# Changes at a nanobody's interface with a BrnT family toxin

Target, a bacterial BrnT family toxin: MISWSRPCTFAAVHITGFHWDEGNINKSPEKHNVENWECEQIFFNEPLIILDDPKHSLTEKRWAVFGKTEAYRLIIVIFTKRGKLLRVISAIDMNQKERQFYEKNG

Starting nanobody, numbered sequentially along the chain: EVQLVESGGGVVQPGGSLRLSCVASRITELSIAMAWYRQTPGNQRDWLATILSSGSASYADSVKGRFTVSRDNAKNTVYLQMNSLRPEDTALYYCRDKILNYWGQGTLVTVSS

Every structure and binding outcome described here was computed rather than measured.

## CDR2 and the target helix around E40

As far as predicted binding went, L52I/S56N was detrimental. In the parent sequence, here the starting nanobody, L52 lay against target F18, E40 and F44, and S56 hydrogen-bonded to target E40. Isoleucine branches closer to the backbone than leucine, and asparagine reaches farther than serine. The mutant could not be placed reliably on the target, so its new contacts were unknown.

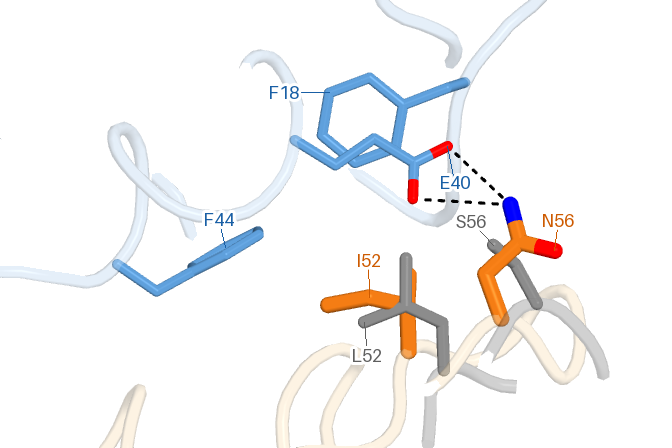
L52I/S56N near target F18, E40 and F44, with old side chains gray, new ones orange and target residues blue. Here and below, any dashes link polar atoms that lie close in one sampled model; the discussion ignores those that don't recur across predictions.

T50G/S58I was predicted to make the nanobody bind worse. In CDR2, T50 had grazed target Q41, and S58 had rested against target W37. The changes removed one small polar side chain and replaced the other with a bulkier hydrophobic one. With no dependable pose, neither could be singled out.

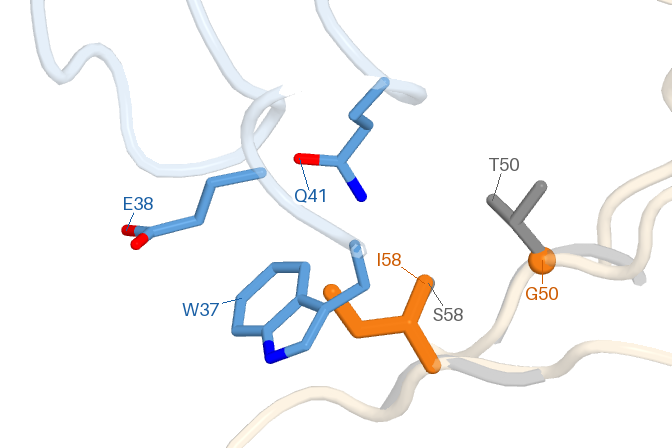
T50G/S58I laid onto the parent's pose, near target W37, E38 and Q41.

Judged against the parent sequence, the S56N/S58G mutant had a looser predicted hold. It altered the serine bonded to target E40 and removed the side chain beside target W37. Its placement was uncertain, leaving open whether the longer asparagine could still reach an acceptor.

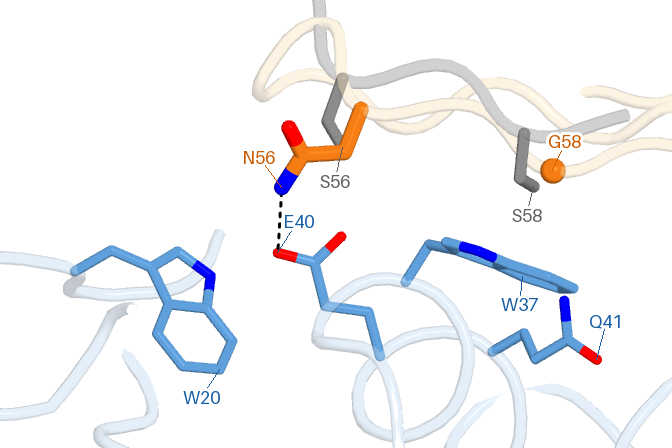
S56N/S58G near target W20, W37, E40 and Q41.

For modelled binding, S58A/N101G was detrimental. Alanine dropped the hydroxyl that the binder presented near target W37, while N101, in CDR3, had made no lasting target contact. Glycine there might have loosened the loop, but no trustworthy pose emerged to test that idea.

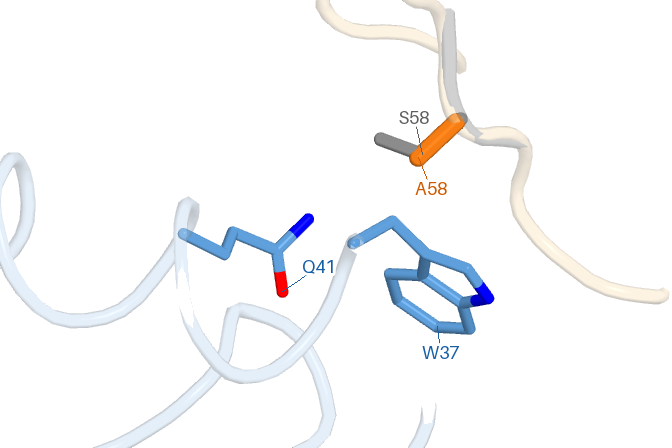
S58A laid onto the parent's pose, near target W37 and Q41.

## CDR3 beside target F44, N45 and E70

L52I/S58G/K98R was expected to make the nanobody bind worse. Alongside the two CDR2 changes, it altered K98 in CDR3, which had leaned on target F44, hydrogen-bonded to target N45 and formed a salt bridge with target E70. Arginine keeps the positive charge but spreads it over a larger, flat group. The complex was too uncertain to show how that group fitted.

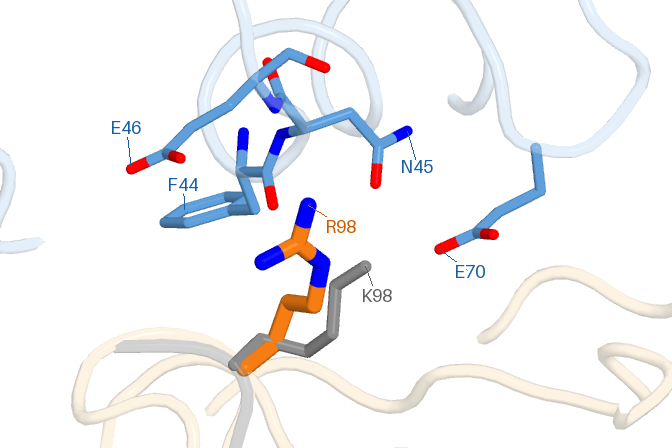
K98R laid onto the parent's pose, near target F44, N45, E46 and E70.

The S56N/K98R mutant's predicted grip was looser than the parent's. Both changes lengthened a hydrogen-bond donor facing a target glutamate, E40 for binder position 56 and E70 for position 98. The chemistry remained plausible, yet no reliable binding position was found.

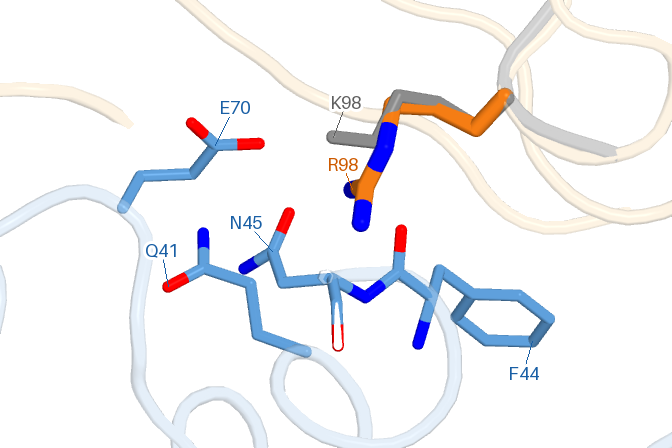
K98R laid onto the parent's pose, near target Q41, F44, N45 and E70.

In terms of computed binding, L52I/K98R was also detrimental. Both original side chains had touched target F44, so the mutant reshaped two neighbours of the same aromatic ring. Its pose was unresolved, and the starting nanobody remained the parent sequence.

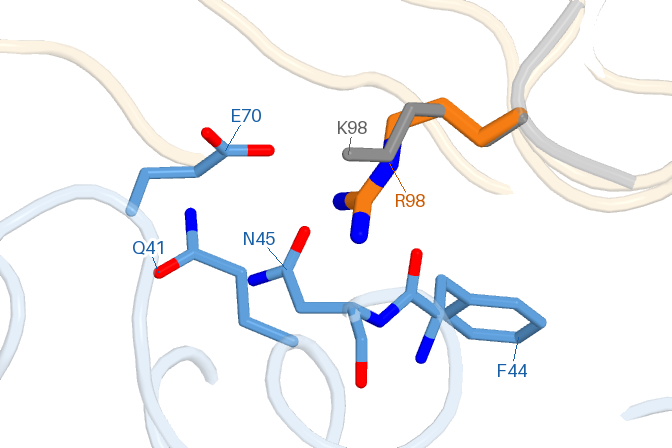
K98R laid onto the parent's pose, near target Q41, F44, N45 and E70.

## CDR2 positions 52 to 58

L52I/S58G was predicted to make the nanobody bind better, and it became the parent sequence. Binder I52 kept leucine's contacts with target F18, E40 and F44, while G58 only brushed target W37. No new contact explained the gain, though glycine may have given the tryptophan room. Each change had already appeared in unsuccessful mutants, so context mattered. In particular, L52I/S58G/K98R differed only by the arginine, which marked K98R as unfavorable in this background.

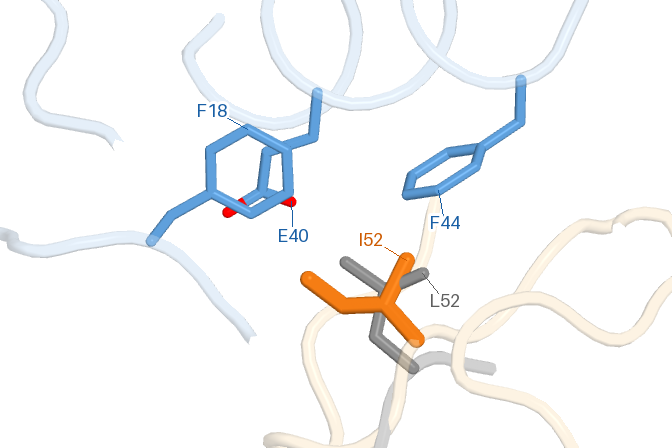
L52I beside target F18, E40 and F44.

Judged against this new parent, the I52L/G58A mutant had a far looser predicted hold. It restored leucine to the site by target F18, E40 and F44 and added a methyl group beside target W37. The model could no longer place the binder with confidence, suggesting that at least one of I52 and G58 mattered.

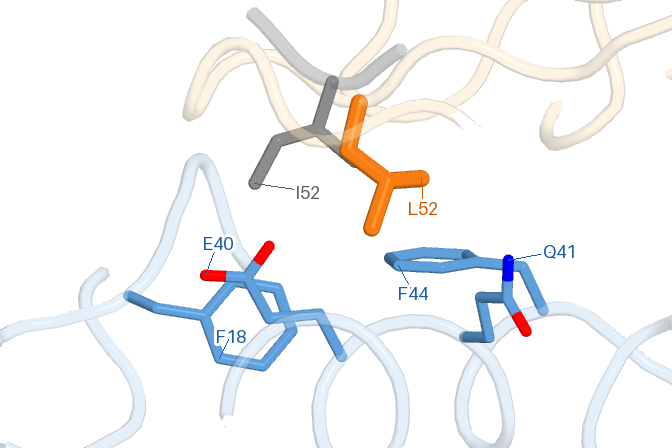
I52L near target F18, E40, Q41 and F44.

As far as modelled binding went, S56R/G58V was highly detrimental. Arginine might seem a natural partner for target E40, but it is much longer than the serine that had bonded there. Valine added branched bulk next to target W37. Crowding at either site was possible, although no dependable pose confirmed it.

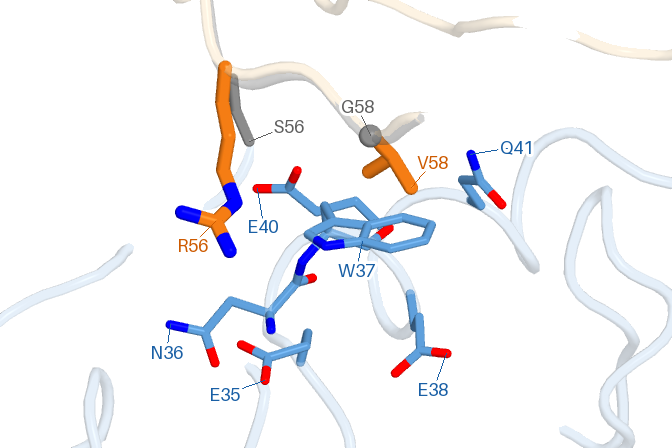
S56R/G58V laid onto the parent's pose, near target E35, W37, E40 and Q41.

S54K/S56N/K98R was predicted to make the nanobody bind far worse. Binder K54, like the serine before it, found no steady partner, and N56 kept the hydrogen bond to target E40. Binder R98 retained lysine's contacts with target F44, N45 and E70 and added a hydrogen bond to the F44 backbone. Elsewhere, binder I32 lost touch with target T16. These modest differences did not explain so large a decline.

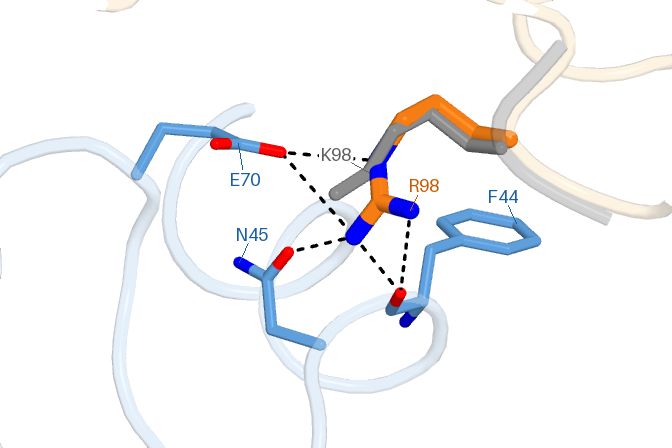
K98R beside target F44, N45 and E70.

## CDR1 and the neighbouring loops

The I32L/S53I mutant's computed hold was far looser than the parent's. In CDR1, I32 had nestled against target I15, T16 and F44, while S53 in CDR2 had just reached T16. The changes reshaped one side chain and enlarged another beside the same target loop, but the resulting complex was too uncertain to interpret.

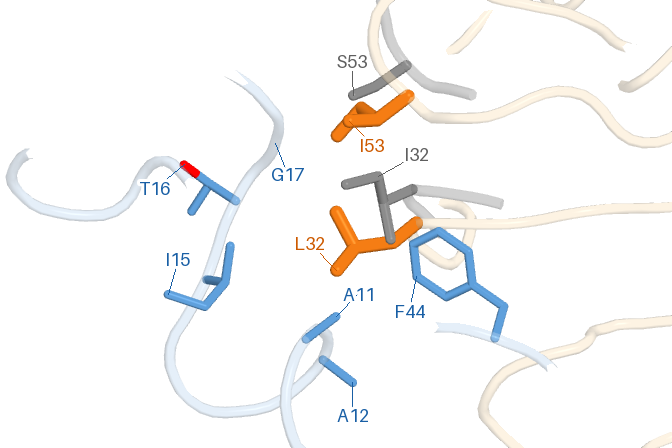
I32L/S53I near target I15, T16, G17 and F44.

For predicted binding, I52K/G58V was strongly detrimental. Lysine brought a charge into a site bordered by target F18 and F44, which nearby target E40 may not have offset. Valine again added bulk beside target W37. No credible pose was available to separate the effects.

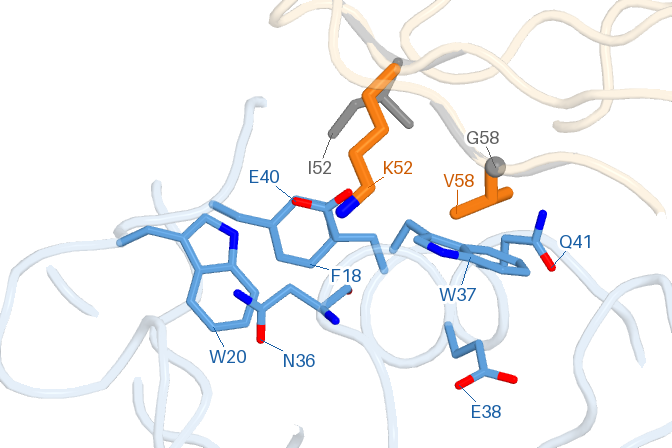
I52K/G58V laid onto the parent's pose, near target F18, W37, E40 and Q41.

A33N/S56N/K98R was predicted to make the nanobody bind better, and it became the parent sequence. The pose shifted. In CDR1, A33 had touched target F44, whereas N33 hydrogen-bonded to target E40. Binder position 56 left E40, its asparagine bonding instead to target E35 and the backbone of target W37. Binder R98 kept the contact with target F44 and the salt bridge to target E70, but exchanged the hydrogen bond to target N45 for one to the F44 backbone.

Unchanged residues found new partners too. Binder T50 gained a hydrogen bond to target Q41, framework Y37 settled against target E70, and framework W47 left target Q41. Binder I32 lost target T16 and F44 and met G17, while binder I52 now lay against target N36, W37 and E40. Since S56N/K98R had fared badly alongside S54K, N33 may have enabled this arrangement by taking over target E40, though no mutant tested it alone.

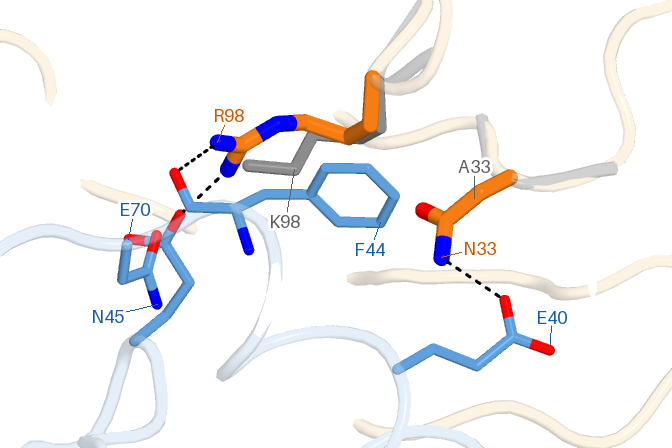
A33N and K98R near target E40, F44, N45 and E70, with the old binder laid onto the new pose.

Against that parent, the N33Y/N56G mutant had a far looser predicted hold. Tyrosine put a large ring where asparagine had bonded to target E40, and glycine removed the side chain that had reached target E35 and the W37 backbone. The pose became uncertain, consistent with one or both asparagines supporting it.

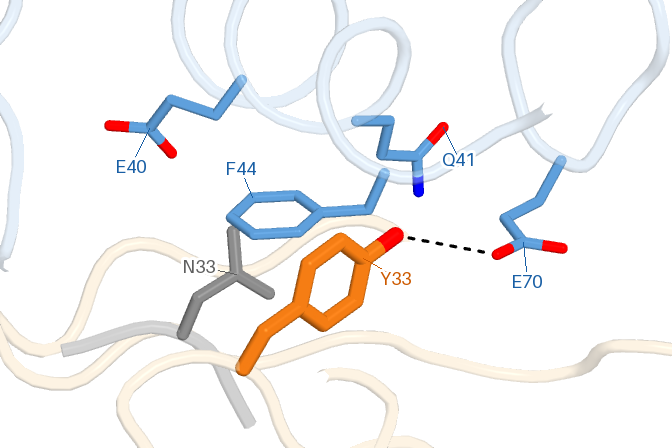
N33Y near target E40, Q41, F44 and E70.

## The aromatic contacts and the interface rim

As far as computed binding went, I52R/I99F was highly detrimental. Binder I52 had fitted against target N36, W37 and E40, and I99 in CDR3 against target F44. Arginine offered a possible salt bridge and phenylalanine possible ring stacking, but both need more space than isoleucine. The binder could not be positioned reliably, so crowding remained a conjecture.

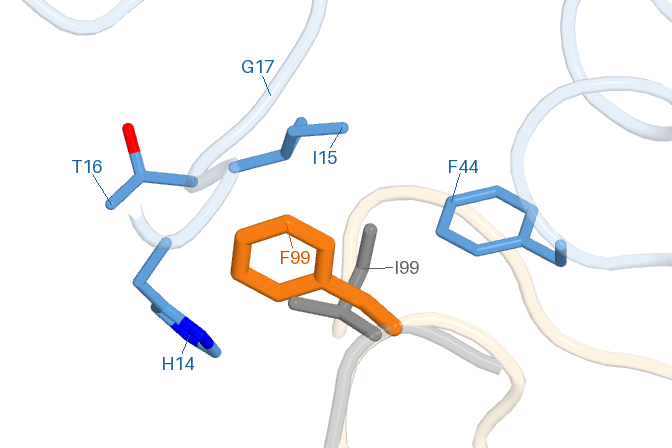
I99F laid onto the parent's pose, near target I15, T16, G17 and F44.

I32L/G58P/R96G was expected to make the nanobody bind far worse. Binder I32 had touched target G17, G58 had skimmed target W37, and R96 in CDR3 had lightly contacted target E70. Proline restricts the backbone where glycine allowed freedom, and R96G removed a positive charge near an acidic residue. Without a firm pose, the cause stayed unclear.

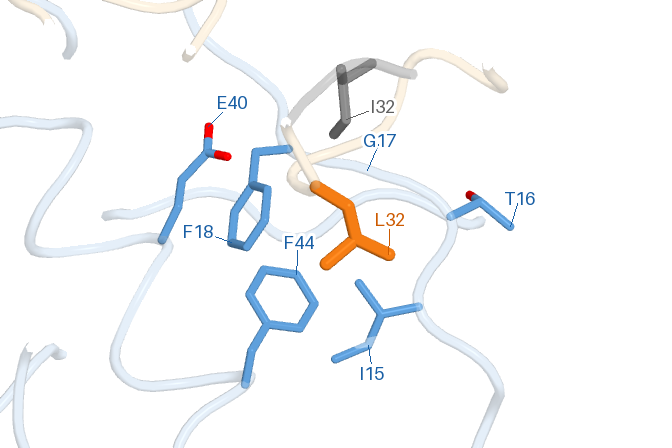
I32L laid onto the parent's pose, near target I15, T16, G17 and F44.

Compared with the parent sequence, the I32D/G58A/R98A mutant had a far looser modelled grip. Alanine at binder position 98 could supply neither the salt bridge to target E70 nor the side-chain hydrogen bond to the target F44 backbone. The other changes put a negative charge near target G17 and a methyl group beside target W37. Losing arginine was a plausible cause, but it was not isolated and the pose was unreliable.

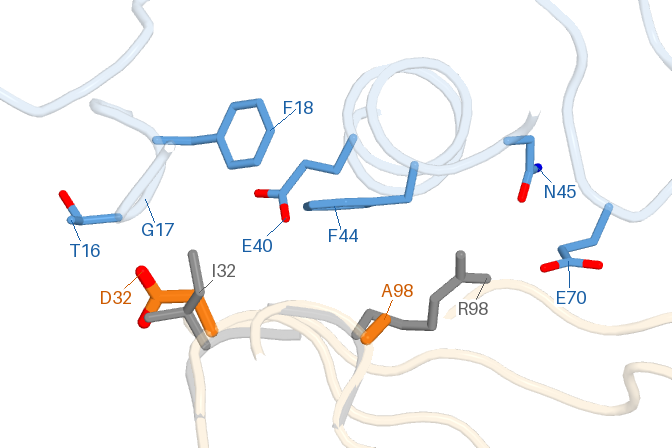
I32D and R98A laid onto the parent's pose, near target G17, F44, N45 and E70.

For predicted binding, I32T/S54R was beneficial, and both changes were kept. In CDR2, S54 had only grazed target I25, whereas R54 lay against it and hydrogen-bonded to the backbone of target W20. Arginine suits such a site because its chain offers hydrophobic surface and its tip donates hydrogen bonds. Lysine had found no partner there, though in the earlier pose and with other changes. Binder T32 gave up the contact with target G17, I99 gained one with target T16, and N56 lost its bond to target E35. The new R54 contacts offered the likeliest explanation, although I32T may have contributed.

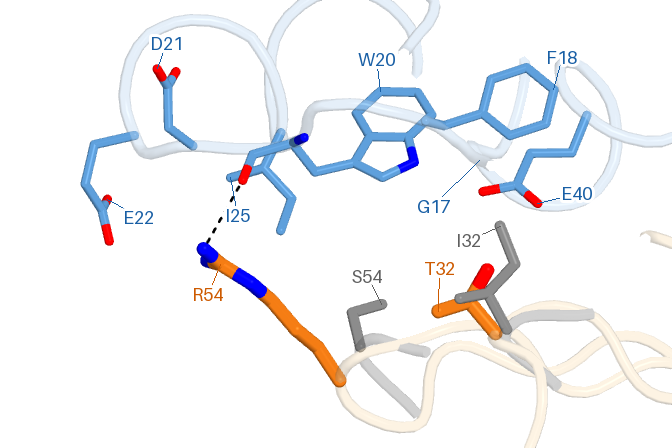
I32T/S54R near target G17, W20, D21, E22 and I25.

## What the target wants from a binder

The best design carried I32T/A33N/L52I/S54R/S56N/S58G/K98R relative to the start. It was predicted to bind far better than the starting nanobody, with a confidently modelled interface.

Final sequence: EVQLVESGGGVVQPGGSLRLSCVASRITELSTNMAWYRQTPGNQRDWLATIISRGNAGYADSVKGRFTVSRDNAKNTVYLQMNSLRPEDTALYYCRDRILNYWGQGTLVTVSS

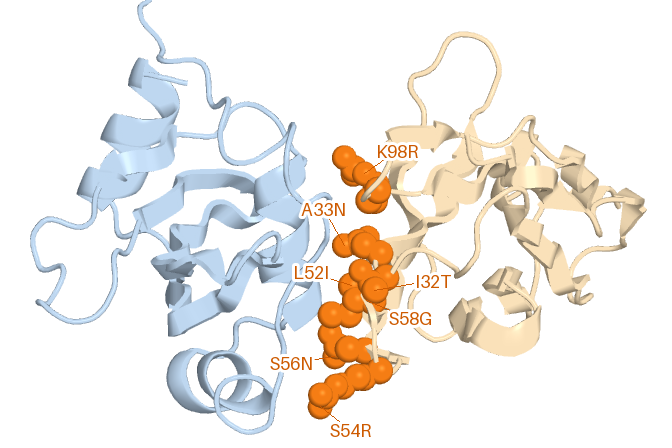
The whole final complex, with the target pale blue, the binder pale orange and side chains that differ from the start as orange spheres.

Along the target helix, the predictions favored compact polar side chains around a hydrophobic contact. Binder N33 bonded to target E40, T50 to target Q41, and N56 to the backbone of target W37, while the backbone of binder A57 also bonded to W37. Binder I52 lay against target N36, W37 and E40, and every improved design had glycine at position 58.

Around target F44 and E70, the predictions favored a positive side chain at binder position 98, with arginine in the final pose. Binder I99 supplied aliphatic contact with target T16 and F44. Framework Y37 bonded to target E70, and framework W47 rested against target W37 and E70. At the rim, the long R54 side chain reached target W20 and I25, while binder position 32 needed no steady contact.

The predictions argued against a charge at binder position 52, bulky side chains or proline at 58, aromatic rings at 33 or 99, and loss of the charge at 98. Each of those warnings came from mutants with several changes, so none was established alone. They also argued against judging a change out of context, since S56N and K98R appeared repeatedly in poorer mutants and were favored only together with A33N, on the I52/G58 background.